Student: The target is a PTS EIIA type-2 domain-containing protein: MLGTWLSDATITLQESVETWQQALEICGKPLLDAGVITPEYITAIVQQHQKLGPYYVLAPGLAMPHARPEEGAKGLGLSLLKLQRGVSFGADEFDPVDIIIMLAAPDKHSHIEMISALAELFSSDVDMEKLHQAKNLEDIKKIIDRF

The starting nanobody is: QVQLQESGGGLVQAGGSLRLSCAASGRISRFFGIGWYRQAPGKEREFVATITPGGITDYADSVKGRFTISRDNAKNTVYLQMNSLKPEDTAVYYCAAGIILRYGSPSDVERVYAYWGQGTQVTVSS

Modelled complex:
């Protein structure tokens, strides 16, 4: 169930941001506040993006920022940022991105259920379209509760 | 819900070719990584090849240069072209779909598969 990791505390809606770095900071803050990640986790994602490009942009409008567990993941968690106006991640035809879901896992075994639930969401055209159109927290929670 | 159906298996002489297909009932064109795995009798399932939504491919050393994975997003299908087949390629071939996490280099990936096909038998006779 995605609701295990995505709740009022880990879902953020915002009108816009100026840069993809700001999107990562805003999206990461609930996980940082909860002790799920350290500041180094966000730094690792930014550095890898600068080095290799936006490796975590999966599809048009959708990013799933992540780093290696040893780069600052203390626990298992998700944080979702929905932007009303998407921001460029330098991802060409996948830009702009309006759905950012940061993933943290302390190892490569404990996250299998969580990532599998994300895969079910991402494979649903109807639910993903609704997520792109979401205007408030209730819209997002209704979608998340299906998974 | 994604459902995967393999086809194209069969009996072939060593040195021959087969093309496997993996058709999906959901949309695989968006953000799924697709992989081919195989399992010979009495052995563990082993990695064969993967392809990302963006078309980045990776292969097991044992098949590199002989097998080619490709995708046709319009047909919602992934293919495995198998050339220069050997008796040791005999196995049940499975397609799998999920999320591929990349950590920078092409070889530094983690593959989490939520969906698996039922498998198709490939038998290579000497």
């Amino acid at each position: 169930m995605l609701g295990t990791w995505l709740s009022d505390a880990t879902i953020t809606l915002q009108e816009s941001v100026e840069t993809w770095q700001q999107a990562l900071e805003i999206c990461g803050k609930p996980l940082l506040d909860a002790g799920v990640i350290t500041p180094e986790y966000i730094t690792a994602i930014v550095q890898q993006h600068q080095k290799l490009g936006p490796y975590y942009v999966l599809a048009p409008g959708l990013a799933m920022p992540h780093a290696r567990p040893e780069e600052g993941a203390k626990g298992l968690g998700l944080s979702l940022l929905k932007l009303q106006r998407g921001v460029s991640f330098g991802a060409d035809e996948f830009d702009p991105v309006d759905i950012i879901i940061m993933l943290a896992a302390p190892d490569k075994h404990s996250h299998i259920e969580m990532i599998s639930a994300l895969a079910e969401l991402f494979s649903s055209d109807v639910d993903m379209e609704k997520l792109h159109q979401a205007k408030n927290l209730e819209d997002i929670k209704k979608i998340i509760d299906r998974f | 819900q994604v459902q995967l159906q393999e086809s194209g298996g069969g009996l072939v002489q060593a040195g021959g070719s087969l093309r496997l297909s993996c058709a999906a009932s959901g949309r695989i064109s968006r953000f799924f990584g697709i992989g081919w795995y195989r399992q010979a009798p009495g052995k563990e399932r082993e990695f064969v090849a993967t392809i990302t939504p963006g078309g980045i491919t990776d292969y097991a050393d044992s098949v590199k240069g002989r097998f080619t994975i490709s995708r046709d997003n319009a047909k919602n299908t992934v293919y495995l072209q198998m050339n220069s087949l050997k008796p040791e390629d005999t196995a049940v071939y499975y397609c799998a779909a999920g999320i591929i996490l990349r950590y920078g280099s092409p070889s530094d990936v983690e593959r989490v598969y939520a969906y698996w096909g039922q498998g198709t038998q490939v038998t290579v006779s000497s």

Tutor: Every structure and outcome here is a computed prediction, not an experimental measurement.

Student: Should I expect R30N+I99Y to boost binding?

Tutor: No, expect a decline. In CDR1, Asn30 loses arginine's salt bridge to target Asp125. In CDR3, Ile99 nestles against the target's hydrophobic Ile115, Leu118, Ala119 and Phe122, whereas the bulkier, more polar tyrosine keeps only Ile115. Either loss could be responsible.

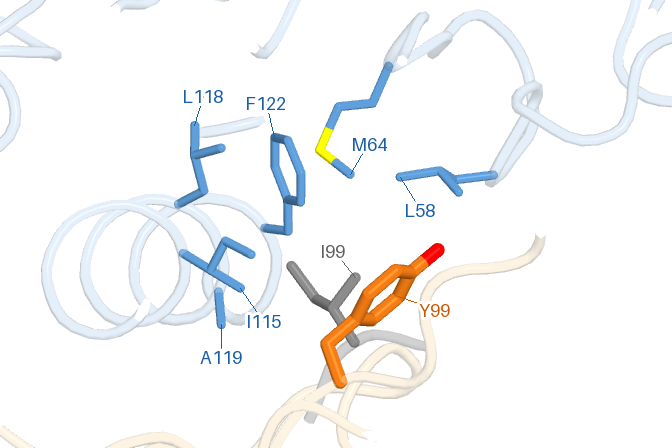
I99Y beside target Ile115, Leu118, Ala119 and Phe122, with the old side chain gray, the new orange and target residues blue. In every panel, a dashed line is a polar contact in that particular model; the text follows the consensus of the predictions, so the two can differ.

Student: Does E110Q+Y113A represent an improvement?

Tutor: No, predicted binding is about the same. Binder Gln110 keeps glutamate's hydrogen bond to target His111 and adds one to the target's Lys108 backbone, so the charge may be dispensable. Binder position 113 makes no lasting contact either way.

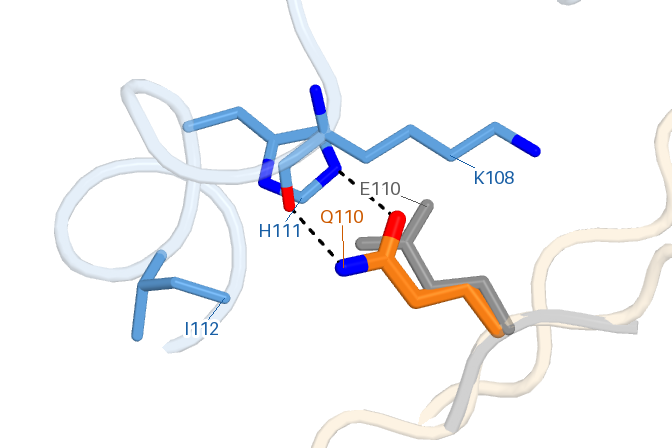
E110Q with target Lys108, His111 and Ile112.

Student: How would you describe the impact of R30N+E110T?

Tutor: Negative, most likely. It replaces the binder side chains that bond to target Asp125 and His111. The design has no reliable modelled placement, so what the shorter replacements touch is unknown.

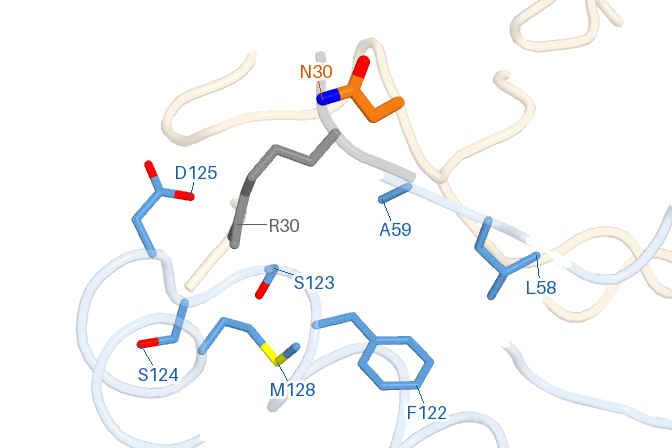
R30N near target Ser123 and Asp125.

Student: Tell me whether R27K+L101Y gains or loses affinity.

Tutor: It is predicted to lose affinity. Beforehand, binder Arg27 pairs with target Asp125, and binder Leu101 rests against target His66. Lysine keeps the charge and tyrosine adds bulk, but the new arrangement is too uncertain to blame either.

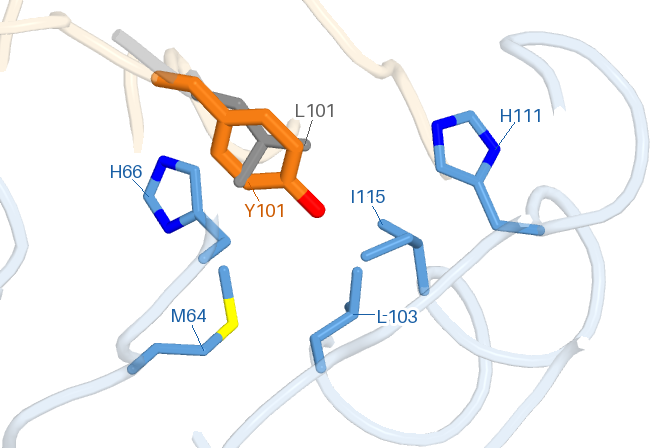
L101Y near target Met64, His66 and Ile115.

Student: Would you expect A114H to loosen the binder's hold?

Tutor: No, the predicted hold is essentially unchanged. Binder Ala114 only grazes the target helix, while histidine lies against its Ile115, Ser116 and Ala119. However, binder Arg27 loses its salt bridge, perhaps offsetting that. The starting design remains the current lead.

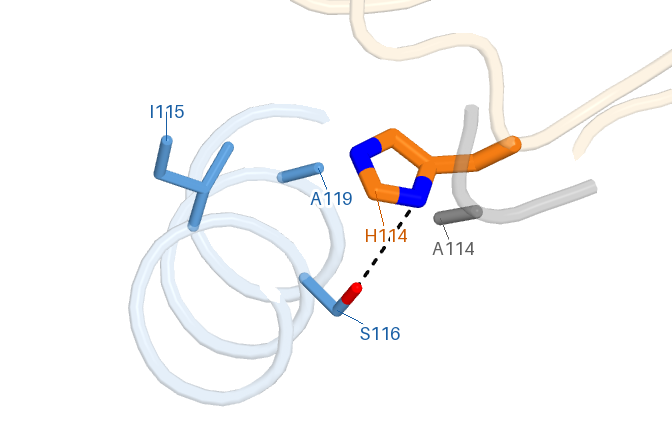
A114H with target Ile115, Ser116 and Ala119.

Student: Should I expect F31R to boost binding?

Tutor: Yes, a boost is likely. Binder Arg31 retains phenylalanine's contacts with target Ala59, Leu62 and Phe122. It also reaches Met128, hydrogen-bonds to the Phe122 backbone and forms a salt bridge with Asp125. Its long stem and charged tip seem suited to a greasy patch with an acidic rim. This becomes the current lead.

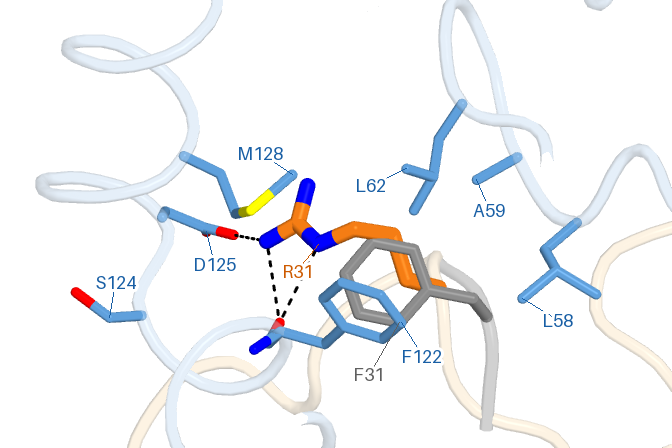
F31R with target Ala59, Leu62, Phe122, Asp125 and Met128.

Student: Does R30L improve on that?

Tutor: No, modelled binding is neither better nor worse. In the current lead, Arg30 merely leans on target Pro60. Leucine gives up that contact, apparently at little cost.

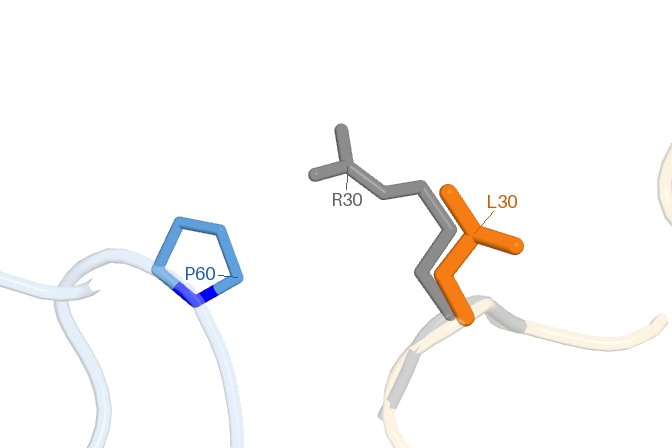
R30L beside target Pro60.

Student: How would you describe the impact of F32H+Y103L?

Tutor: Negligible, most likely. Binder His32 keeps phenylalanine's contacts, adding target Phe122 and a hydrogen bond to the Ala119 backbone. Binder Leu103 stays against target Ala67 and Arg68 but lacks tyrosine's reach to His66 and Lys108. Gains and losses may cancel, and neither change is kept.

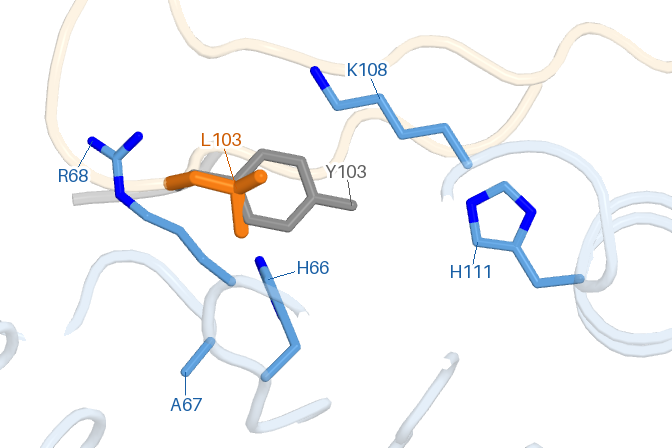
Y103L with target His66, Ala67, Arg68 and Lys108.

Student: Does S29R+L101V gain or lose affinity?

Tutor: It loses predicted affinity. Binder Ser29 hydrogen-bonds to the target's Phe122 backbone, while arginine finds no stable partner. Shortening binder Leu101 to valine preserves contact with target His66 but forfeits Met64. Both could contribute.

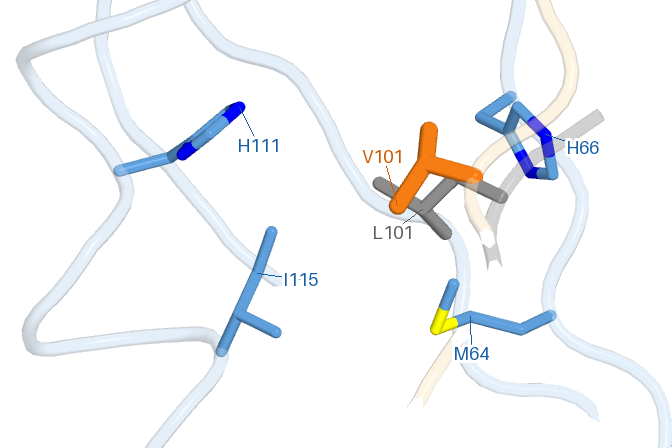
L101V near target Met64 and His66.

Student: Would you expect F32L+A114H to loosen the hold?

Tutor: No, the predicted hold tightens. Binder Leu32 stays on target Ala119 and trades Ser123 for Phe122, a natural partner for leucine. Binder His114 hydrogen-bonds to target Ser116 and Glu120, which alanine's side chain cannot do. A114H alone is neutral in the starting design, so the benefit may come from leucine or the combination. Both join the current lead.

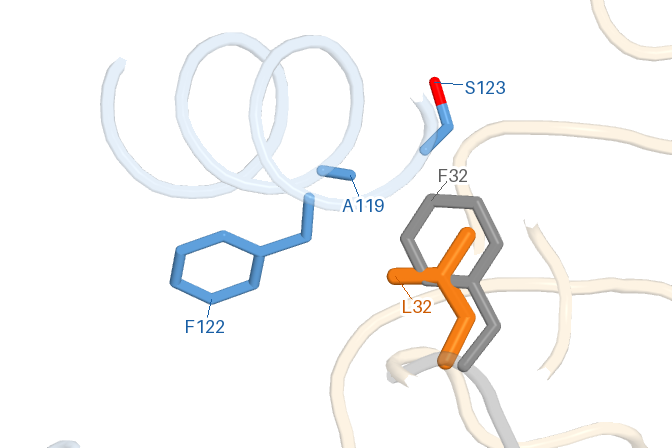
F32L with target Ala119, Phe122 and Ser123.

Student: Should I expect I99R+R102Q to boost binding?

Tutor: No, expect a steep decline. No dependable arrangement emerges, but replacing binder Ile99 plausibly pushes a charge into the target's hydrophobic patch. Binder Arg102 bonds to target His66 through its backbone, which glutamine could in principle also do.

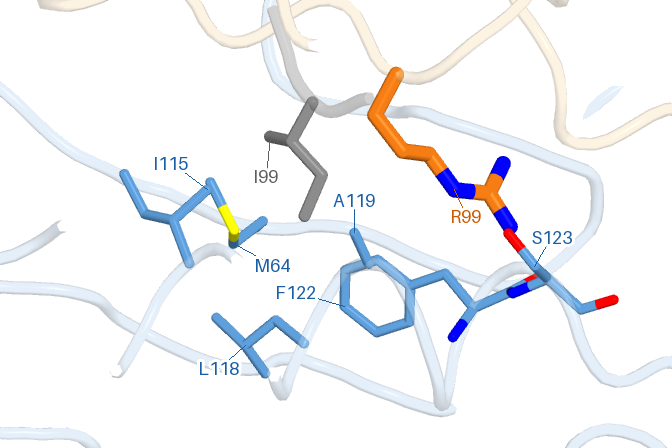
I99R near target Met64, Ile115, Leu118 and Phe122.

Student: Does R31Y+I99W represent an improvement?

Tutor: No, a large predicted regression. Binder Tyr31 lies against target Ala59, Pro60 and Phe94, without arginine's bonds to Asp125 and Phe122. Binder Trp99 touches target Leu58 and Phe122 but leaves the rest of isoleucine's patch, perhaps because it is too large.

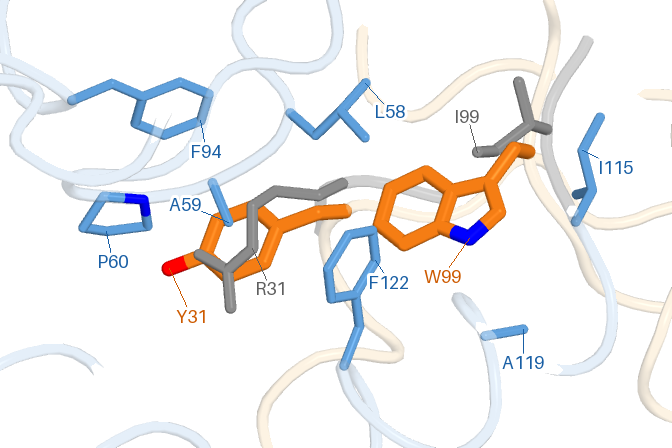
R31Y+I99W, with the old binder overlaid on the new pose, near target Leu58, Ala59, Pro60, Phe94 and Phe122.

Student: How would you describe the impact of R30Y+Y115T?

Tutor: Negative, most likely. Binder Tyr30 settles against target Ala59 and Pro60, where arginine only skims the surface. But the shorter binder Thr115 loses tyrosine's hydrogen bond to target Ser123, and binder His114 loses its bond to target Glu120. Those losses may outweigh the new contacts.

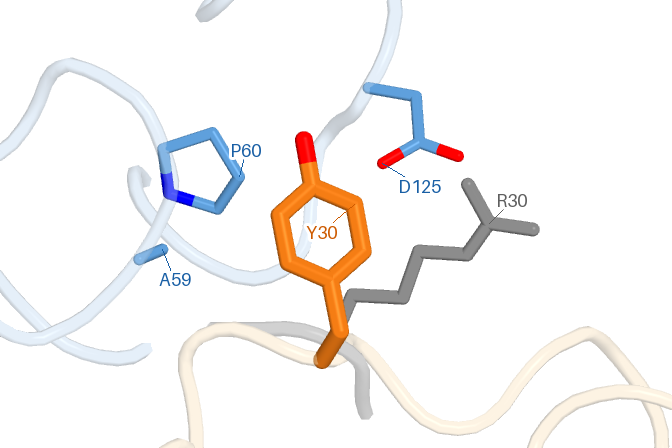
R30Y with target Ala59, Pro60 and Asp125.

Student: Tell me whether S105Y+Y113D gains or loses affinity.

Tutor: It is predicted to gain affinity. Binder Ser105 hardly reaches the target, whereas tyrosine spans target Gln48, Arg68 and Glu71 and hydrogen-bonds to Glu71. Its neighbours Gly104 and Pro106 now engage target Gln48 and Leu52, respectively. Binder position 113 still has no lasting contact, so tyrosine is the likelier contributor, though it is not isolated. Both changes enter the current lead.

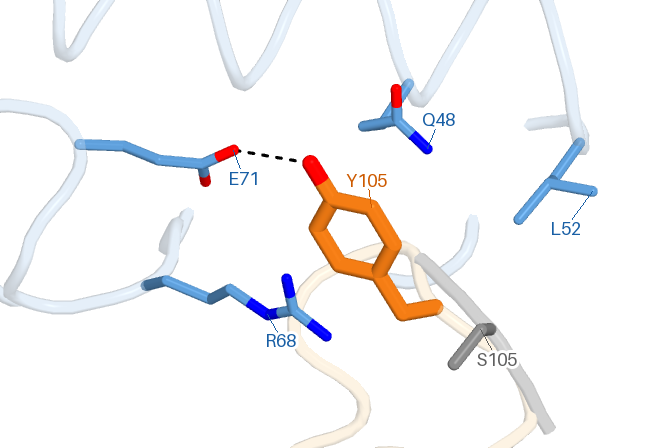
S105Y with target Gln48, Leu52, Arg68 and Glu71.

Student: Would you expect I99W+Y105D to loosen the hold?

Tutor: Yes, the predicted hold loosens sharply. The binder gives up both Ile99, on the hydrophobic patch, and Tyr105, beside target Arg68. Two anchors are probably disturbed at once, though the new contacts cannot be reliably modelled.

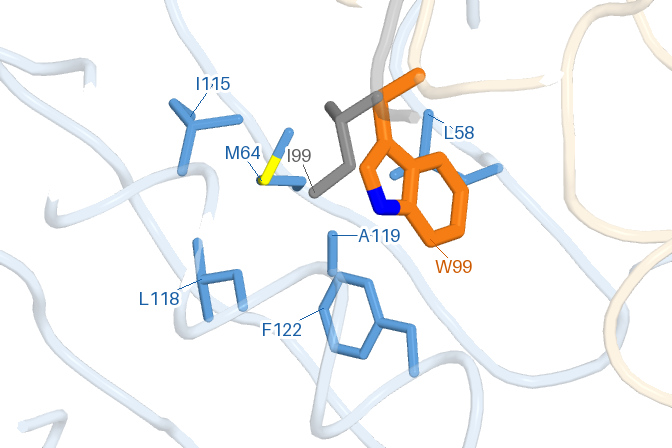
I99W near target Met64, Ile115, Leu118 and Phe122.

Student: Should I expect G98L+Y105D to boost binding?

Tutor: No, expect a decline. Binder Asp105 only brushes target Arg68, losing tyrosine's contacts with Gln48 and Glu71, and the latter may repel it. Binder position 98 stays off the target, although leucine could distort the loop: binder Ile99 loses touch with target Met64.

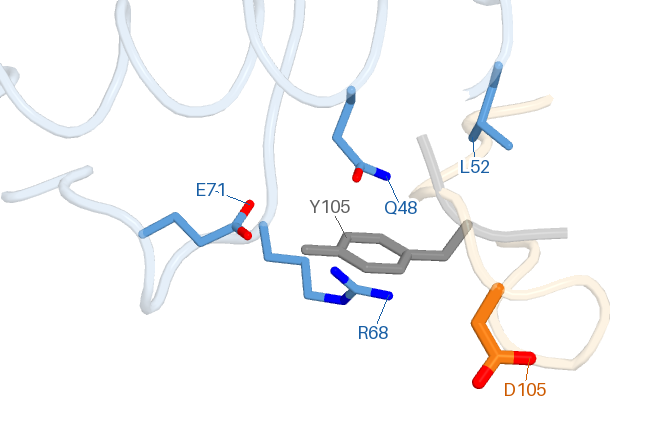
Y105D with target Gln48, Arg68 and Glu71.

Student: Which design comes out best overall?

Tutor: The one carrying F31R+F32L+S105Y+Y113D+A114H, with a confidently modelled interface and far better predicted binding than the start: QVQLQESGGGLVQAGGSLRLSCAASGRISRRLGIGWYRQAPGKEREFVATITPGGITDYADSVKGRFTISRDNAKNTVYLQMNSLKPEDTAVYYCAAGIILRYGYPSDVERVDHYWGQGTQVTVSS

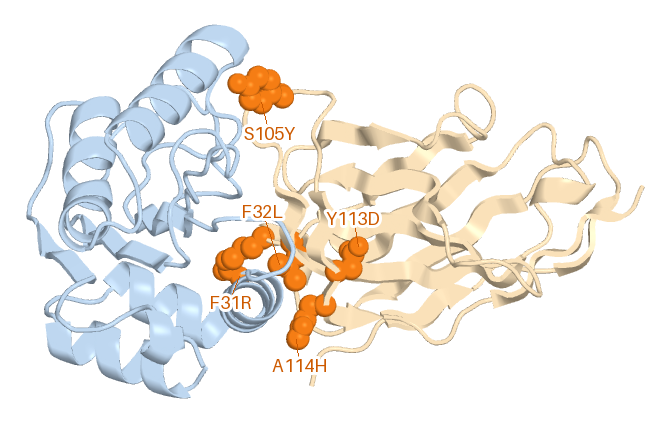
The final complex, with the target pale blue, the binder pale orange and changed side chains as orange spheres.

Student: What does this target want from a binder?

Tutor: The predictions favor moderately sized aliphatic side chains, the binder's Ile99 and Leu32, on the patch around target Ala119 and Phe122. Beside them, binder Arg31 combines nonpolar contact with a salt bridge to target Asp125, while binder His114 and Tyr115 offer hydrogen-bonding rings to target Glu120 and Ser123. Binder residues 101 to 103 hold the target's His66 loop, binder Glu110 supplies a polar partner for target His111, and binder Tyr105 extends the interface to target Gln48 and Glu71.

Binder position 113 looks tolerant, and position 30 accepts leucine once Arg31 is present. The predictions argue against aromatic or charged residues at binder position 99, aspartate at 105, and giving up the hydrogen bonds at 31 and 115, although each of these warnings rests on designs with paired changes.